User: The target is a bacterial winged helix DNA-binding domain-containing protein.

Target sequence: MIHERIRLGIVSALAVNDSLSFNDLKRLMKTTDGNLSVHARKLEEADYITCTKSFEGRTPRTEYRLTAPGRRALERYLNHMESLIQATRG

Starting minibinder: MEEEEEEEEEEEEEEIRFIEKLLAISDGLPAYLARLSSGGSPHPEPSREVLDFFAEALREAREIFRRR

A model of the two together, with the target as the first chain:
Amino acid sequence: MIHERIRLGIVSALAVNDSLSFNDLKRLMKTTDGNLSVHARKLEEADYITCTKSFEGRTPRTEYRLTAPGRRALERYLNHMESLIQATRG
Amino acid sequence: MEEEEEEEEEEEEEEIRFIEKLLAISDGLPAYLARLSSGGSPHPEPSREVLDFFAEALREAREIFRRR
Repeated sequence: MIHERIRLGIVSALAVNDSLSFNDLKRLMKTTDGNLSVHARKLEEADYITCTKSFEGRTPRTEYRLTAPGRRALERYLNHMESLIQATRG
Repeated sequence: MEEEEEEEEEEEEEEIRFIEKLLAISDGLPAYLARLSSGGSPHPEPSREVLDFFAEALREAREIFRRR
């Protein structure tokens, strides 16, 4: 699920930030609204991120947060990359 | 105030580095290993410098991840 480049980027950004808006993620990933929306929805459907809609003053704001399952998925990804390096060093 | 602002800027740089390191690992490490597995090179041994680069990036990323 998170091996896709944009999805990995979303999960990574949310792992080190408390929350990020849709526009924050778009700038960080340097992608289009449509591409970001598709991948964010996939992650939300998998329960790796949550979406909270609110207002900052009068302005609507959509914020994303990493879930516990999403954080564990990133941890498993990091462990996998470590294993690849160790197996190659032999 | 200025000290607090400086800490915020350092944390933002660290966050950007974390994201960049993970994306670099994701883009580069599997592709590098795939090339080694394909063969066709007279020197099939993995480069220590390349592996050290990914290992260091991963080590730093894991440290940032553990703190957050």

Model: All structures and outcomes here come from computer prediction, with nothing measured in an assay.

User: Would the binder substitutions Leu23→Tyr/Leu58→Gln/Arg62→Lys tighten or loosen the predicted grip on the target?

Model: Loosen it greatly, leaving no reliable pose. In the starting design, Leu23 rests against target Arg5, Leu58 against target Leu78, Met81 and Glu82, and Arg62 hydrogen-bonds to target Asn79 and the Leu78 backbone. Polar glutamine may suit that largely greasy patch poorly, but its effect can't be separated from the others.

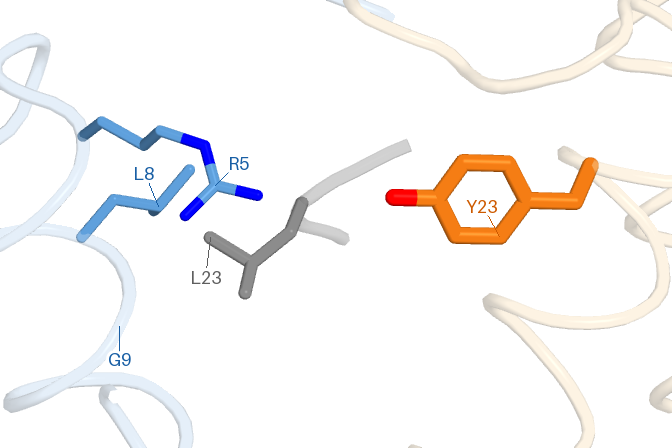
Leu23→Tyr overlaid on the earlier pose near target Arg5, Leu8 and Gly9, with the old side chain gray, the new orange and target residues blue. In every panel, a dashed line is a polar contact in that particular model; the discussion ignores those that don't recur across predictions.

User: Would Ile19→Val/Leu22→Val/Ser41→Asp be expected to bind less well than the starting design?

Model: No, it is predicted to bind better, and becomes the best design so far. On the binder's first helix, Val19 keeps target Ser12 and Ala13, Val22 trades target Leu78 for Leu8 and Ser12, and Leu23 gains target Leu8. Smaller side chains may let this helix settle closer. Loop position 41 has no lasting contact either way.

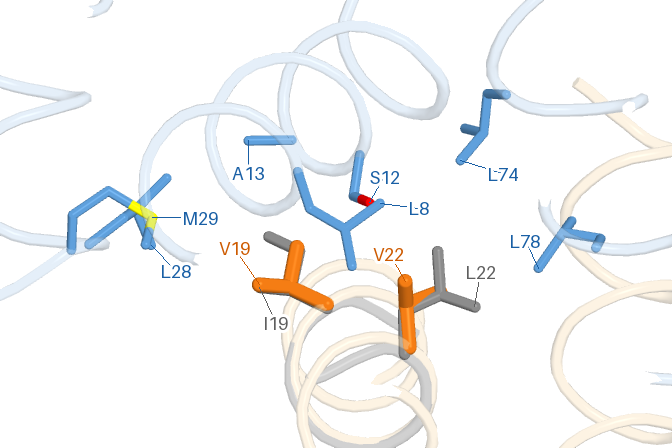
Ile19→Val/Leu22→Val near target Leu8, Ser12, Ala13 and Leu78.

User: Is Glu6→Thr/Glu15→Arg/Ala57→Gly something I'd regret ordering, binding-wise?

Model: Not really; predicted binding is about unchanged, so it isn't kept. Arg15 lies against target Val16 and Asn17, as glutamate does, and adds a hydrogen bond to Asn17 without evident benefit. Positions 6 and 57 stay off the interface.

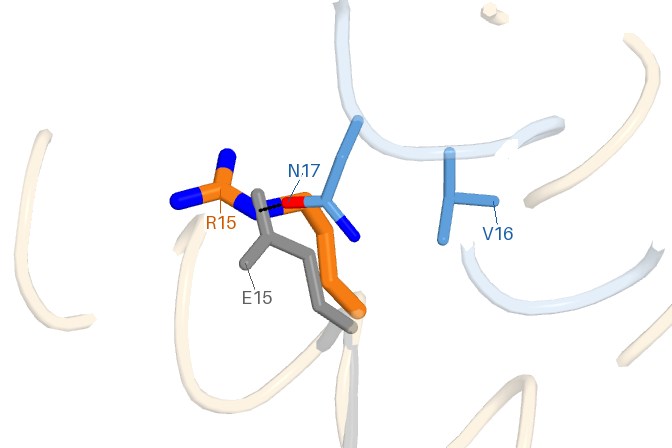
Glu15→Arg beside target Val16 and Asn17.

User: Would Phe54→Lys/Ala55→Arg/Phe65→Lys tighten or loosen the grip?

Model: Loosen it sharply in the prediction, with no dependable placement. On the binder's second helix, Phe54 grazes target Ile85, Ala55 sits against it, and Phe65 nestles among target Ala15, Arg71, Leu74, Glu75 and Leu78. Putting long, charged side chains on these largely nonpolar surfaces is a plausible cause.

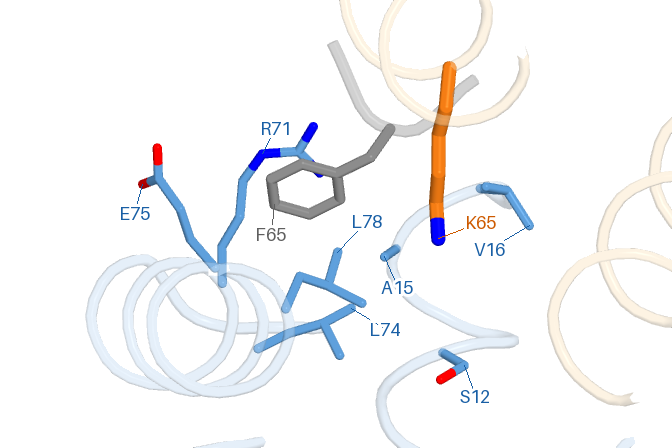
Phe65→Lys overlaid on the earlier pose near target Ala15, Arg71, Leu74 and Leu78.

User: Would Asp52→Tyr/Leu58→Val/Arg62→Leu/Phe65→Tyr bind less well than the best design so far?

Model: Yes, far less well by prediction, and its pose is uncertain. Tyrosine can't reproduce Asp52's salt bridge to target Arg89, nor leucine Arg62's hydrogen bond to target Asn79. Val58 also has less reach, and Tyr65 brings a hydroxyl toward target leucines. Any of these could contribute.

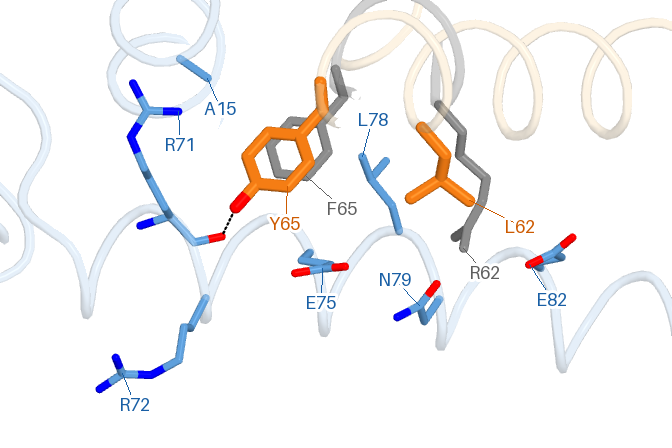
Phe65→Tyr/Arg62→Leu near target Arg71, Glu75, Leu78 and Asn79.

User: Would I regret ordering Val19→Glu/Leu58→Gln/Phe65→Trp?

Model: Probably; predicted binding gets much worse, with no trustworthy pose. Glutamate puts a charge where Val19 fits against target Ser12 and Ala13, glutamine again replaces Leu58's greasy side chain, and tryptophan may be too large for Phe65's site.

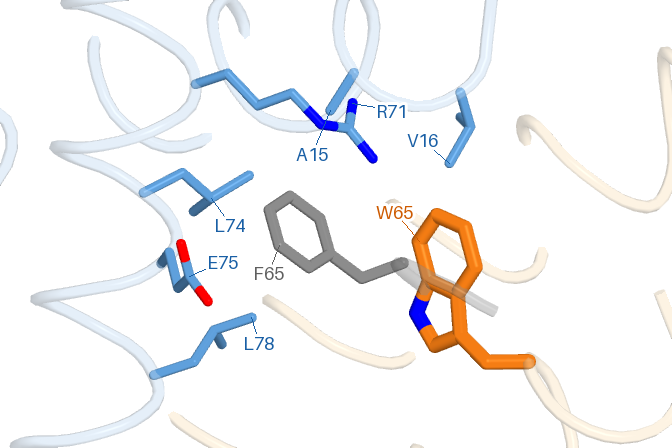
Phe65→Trp overlaid on the earlier pose near target Ala15, Leu74 and Leu78.

User: Would Leu23→Thr/Phe65→Asp/Arg68→Glu tighten or loosen the grip?

Model: The prediction loosens it drastically and can't place the binder with confidence. Leu23 normally touches target Arg5 and Leu8, and Arg68 hydrogen-bonds to the target's Val16 backbone. Short, charged aspartate also seems a poor replacement for Phe65 beside target Leu74 and Glu75.

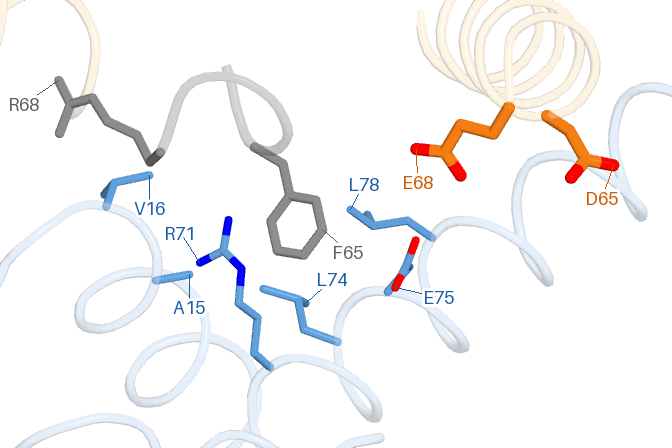
Phe65→Asp/Arg68→Glu overlaid on the earlier pose near target Val16, Leu74 and Glu75.

User: Would Glu6→Thr/Glu15→Arg/Gly40→Ala/Arg68→Gln bind less well than the best design so far?

Model: No, it is predicted to bind better, and is carried forward. Gln68 still touches target Val16 but gives up the hydrogen bond to its backbone, while Arg15 now bonds to that backbone and to target Asn17. Thr6 and Ala40 make no lasting contact. The first two substitutions brought no gain in their earlier combination, so the benefit may depend on their companions.

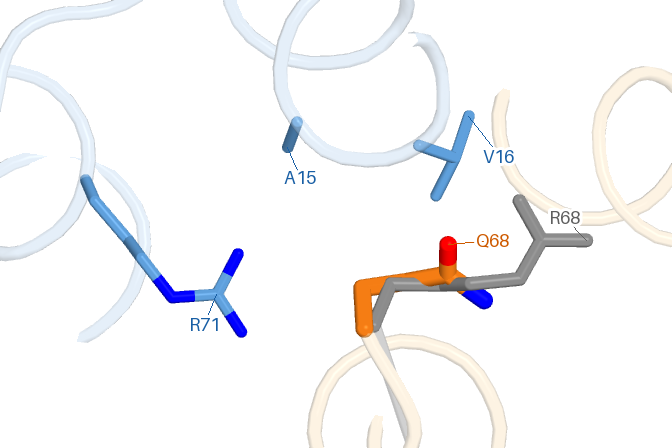
Arg68→Gln near target Ala15, Val16 and Arg71.

User: Is Phe18→Ser/Leu33→Lys/Pro46→Glu/Leu51→Phe an order I'd regret?

Model: Probably; modelled binding falls a long way. Phe18 covers target Ser12, Val16 and Leu74, whereas serine only brushes Val16. Lys33 keeps target Leu84 but loses Thr88, which Glu46 also leaves. Phe51 retains leucine's contacts with target Thr88 and Arg89. Lost nonpolar coverage likely outweighs the contacts gained elsewhere.

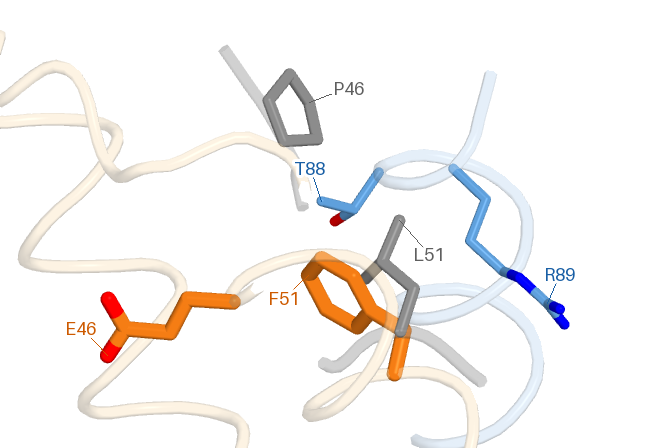
Leu51→Phe/Pro46→Glu near target Thr88 and Arg89.

User: Would Glu10→Gln/Pro46→Gln/Ser47→Lys tighten or loosen the grip?

Model: Tighten it, the prediction says, making this the best design so far. Gln46 drops proline's contact with target Thr88, but Lys47 reaches that residue, as serine does not, and hydrogen-bonds to its backbone. Lysine may suit the exposed carbonyls at the end of this target helix, though it isn't tested alone. Position 10 stays clear of the target.

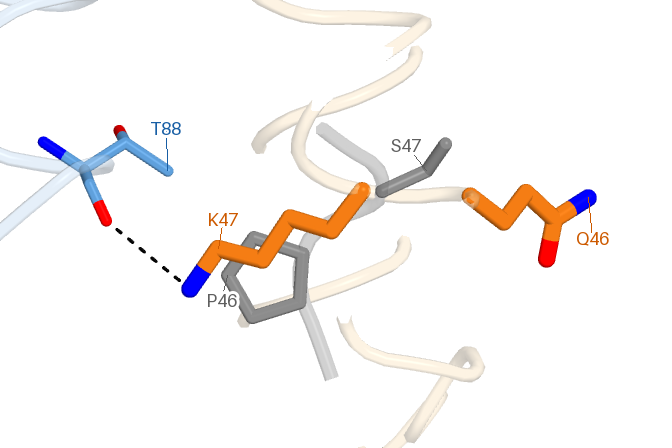
Ser47→Lys/Pro46→Gln near target Thr88.

User: Would Arg15→Ser/Ile25→Gln/Leu33→Val bind less well than that design?

Model: Yes, much less well in the prediction. Ser15 keeps the hydrogen bond to the target's Val16 backbone but no longer lies against that residue. Gln25 loses isoleucine's contact with target Met81 and only skims Ile85. Val33 keeps target Leu84 and Thr88, though Lys47 stops resting on Thr88. Thinner nonpolar contact may explain the drop.

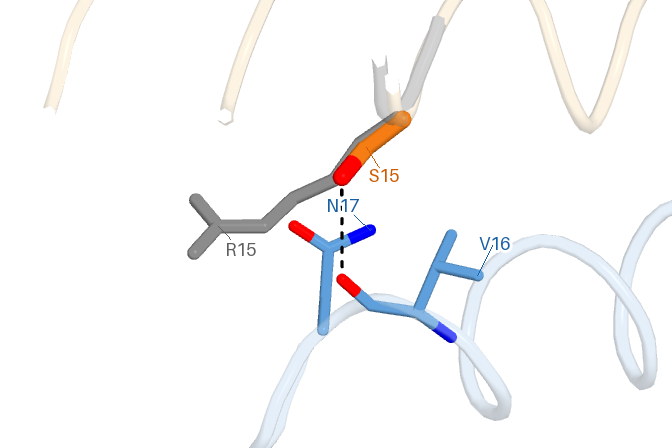
Arg15→Ser beside target Val16 and Asn17.

User: Would I regret ordering Arg15→Lys/Asp27→Tyr/Leu29→Phe/Leu33→Phe?

Model: Probably; predicted binding gets worse. Lys15 touches target Val16 without the backbone hydrogen bond, and Tyr27 forfeits the salt bridge to target Arg5. Phe29 adds target Leu84 to Met81 and Ile85, while Phe33 loses Leu84. The rings seem to redistribute contact without compensating for the lost polar bonds.

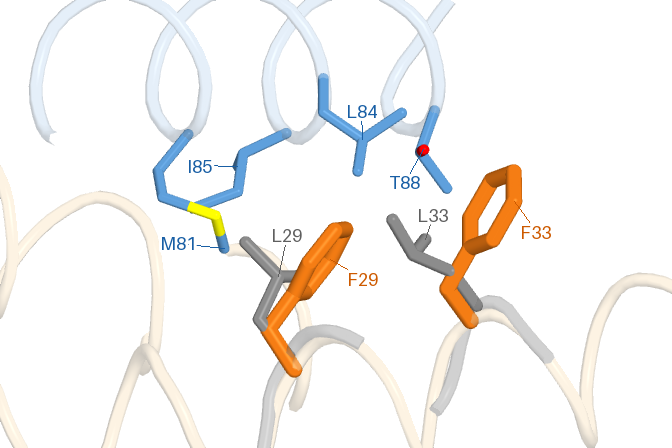
Leu29→Phe/Leu33→Phe near target Met81, Leu84, Ile85 and Thr88.

User: Would Val22→Asn/Leu23→Asp/Arg62→Tyr tighten or loosen the grip?

Model: Loosen it severely by prediction, with no credible pose. Val22 and Leu23 both cover target Leu8, where polar replacements would probably be costly to bury. Tyrosine also can't form the salt bridge that Arg62 now makes with target Glu82.

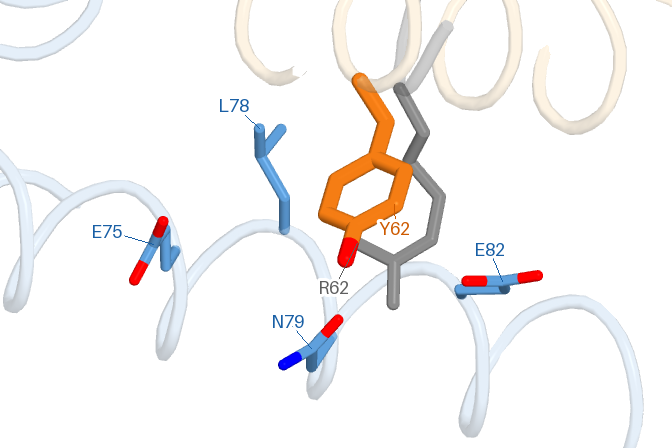
Arg62→Tyr near target Leu78, Asn79 and Glu82.

User: Would Glu12→Arg/Arg48→Ala/Phe65→Leu bind less well than the best design so far?

Model: No, about as well by prediction, and it isn't adopted. Leu65 keeps target Arg71 and Leu74 but loses Ala15, Glu75, Leu78 and the backbone hydrogen bond to Arg71. Binder positions 12 and 48 make no lasting contact. A smaller hydrophobic residue apparently suffices at 65, so the ring itself seems dispensable.

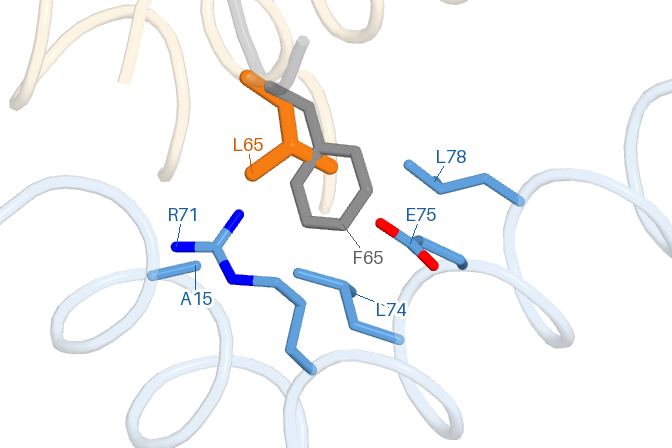
Phe65→Leu near target Ala15, Arg71, Leu74 and Leu78.

User: Is Phe18→Trp/Ile25→Phe/Asp52→Leu something I'd regret ordering?

Model: Probably; computed binding is far worse. Trp18 gains a hydrogen bond to the target's Ser12 backbone but loses Leu74. Phe25 adds target Ile85 to Met81, and Leu52 gives up the salt bridge to target Arg89. Binder Val19, Ala55 and Phe65 each lose contact too, suggesting that the larger rings disturb the fit.

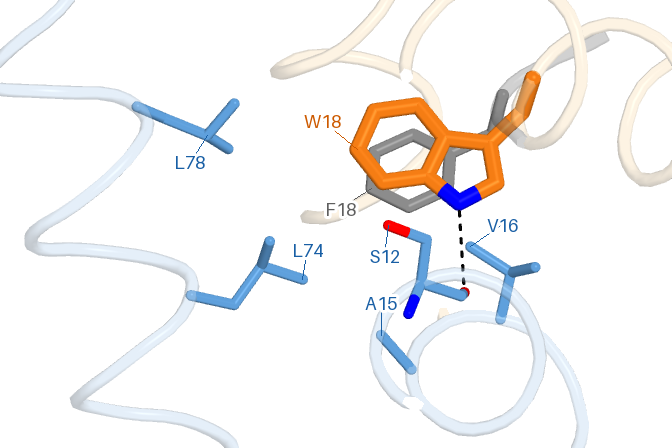
Phe18→Trp near target Ser12, Val16 and Leu74.

User: Would Leu51→Glu/Phe54→Tyr/Leu58→Asp/Arg62→His tighten or loosen the grip?

Model: It is predicted to loosen greatly, leaving the pose unresolved. Aspartate replaces Leu58 beside target Leu78, Met81 and the like-charged Glu82, and histidine probably can't match Arg62's reach to target Asn79 and Glu82. Leu51's nonpolar contact with target Thr88 and Phe54's faint one with Ile85 are altered too, so the blame can't be assigned.

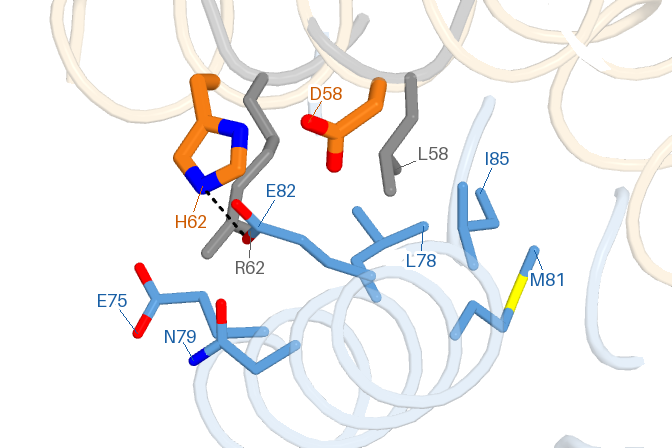
Leu58→Asp/Arg62→His near target Leu78, Asn79, Met81 and Glu82.

User: Would Phe18→Met/Asp27→Glu/Leu51→Met bind less well than the best design so far?

Model: Yes, less well, according to the prediction. Met18 keeps target Val16 but loses Ser12 and Leu74, while Glu27 and Met51 preserve their predecessors' contacts. Binder Ser26 loses its hydrogen bond to target Tyr77, and Phe65 loses its bond to target Arg71 and its contact with Leu78. Reduced coverage at 18 is a plausible cause.

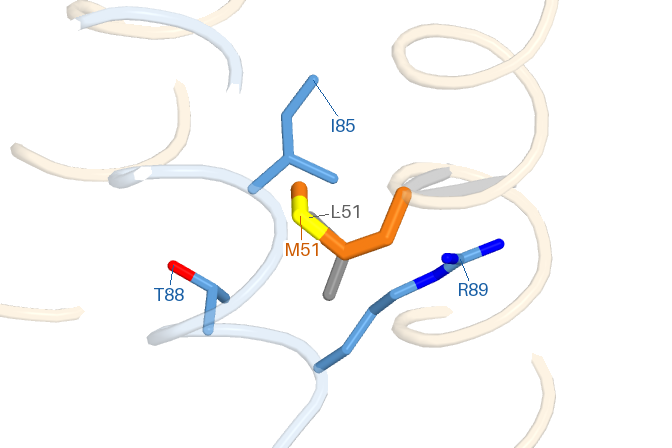
Leu51→Met near target Ile85, Thr88 and Arg89.

User: Would I regret ordering Gln10→Arg/Asp27→Glu/Glu56→Ser?

Model: Not really; predicted binding stays about level, and the best design so far stands. Glu27 keeps the salt bridge to target Arg5 with less close contact, and positions 10 and 56 stay off the interface. Ser26 again loses its bond to target Tyr77, so neither that loss nor Glu27 seems enough to explain the previous round.

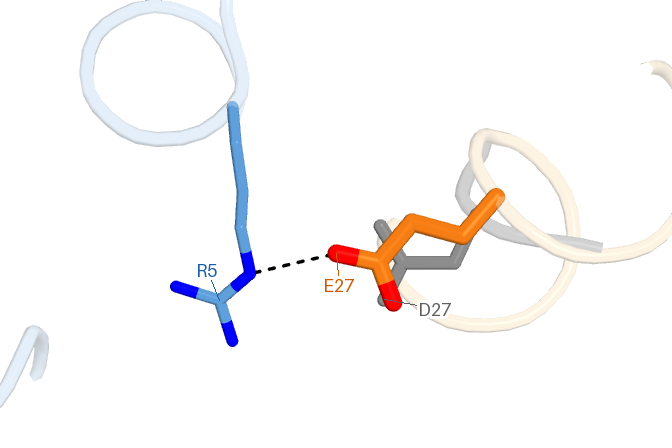
Asp27→Glu beside target Arg5.

User: Would Arg15→Glu/Val22→Ile/Ala55→Val tighten or loosen the grip?

Model: Loosen it a great deal, the prediction says. Glu15 touches target Val16 but lacks the backbone hydrogen bond. Ile22 keeps target Leu8 and Ser12, Val55 adds target Arg89 to Ile85, and Leu23 loses target Leu8. Crowding may contribute, but these modest contact changes don't fully explain so large a drop.

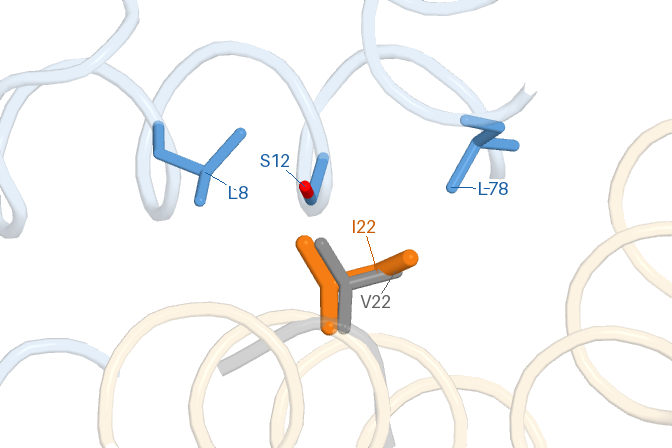
Val22→Ile near target Leu8, Ser12 and Leu78.

User: Which design comes out best overall?

Model: The one from round ten, which combines Ile19→Val/Leu22→Val/Ser41→Asp, Glu6→Thr/Glu15→Arg/Gly40→Ala/Arg68→Gln and Glu10→Gln/Pro46→Gln/Ser47→Lys. It is predicted to bind far better than the start, with a confidently modelled interface.

Its sequence: MEEEETEEEQEEEERIRFVEKVLAISDGLPAYLARLSSGADPHPEQKREVLDFFAEALREAREIFRRQ

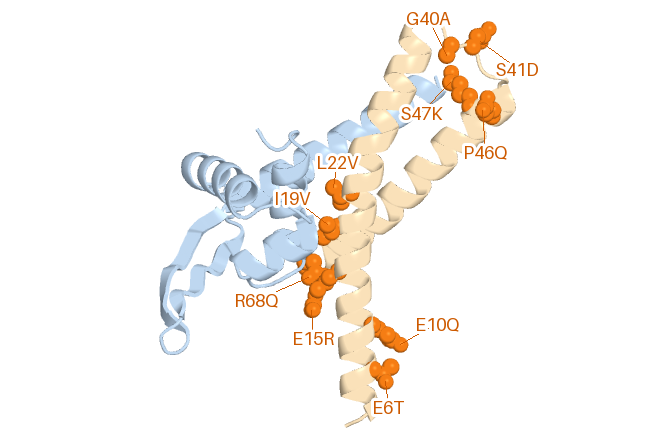
The whole final complex, with the target pale blue, the binder pale orange and side chains differing from the start as orange spheres.

User: What does this target want from a binder?

Model: The predictions favor two helices presenting closely fitted hydrophobic side chains, though every round combines substitutions, so individual preferences are inferences. On the binder's first helix, they favor Phe18 over target Ser12, Val16 and Leu74, small valines at 19 and 22, and Leu23 against target Leu8. Ile25, Leu29 and Leu33 cover the target's stretch from Met81 to Thr88. On the second helix, they favor Leu51 by target Thr88, small Ala55 by Ile85, Leu58 over Leu78 and Met81, and phenylalanine or leucine at 65 by Leu74.

Around this core, they favor aspartate or glutamate at 27 for target Arg5, Asp52 for target Arg89, and Arg62 for target Asn79 and Glu82. Arg15, paired with Gln68, and Lys47 supply hydrogen bonds to the target's backbone at Val16 and Thr88.

The predictions disfavor combinations that put polar or charged residues into the hydrophobic core, enlarge its side chains or remove the salt bridges.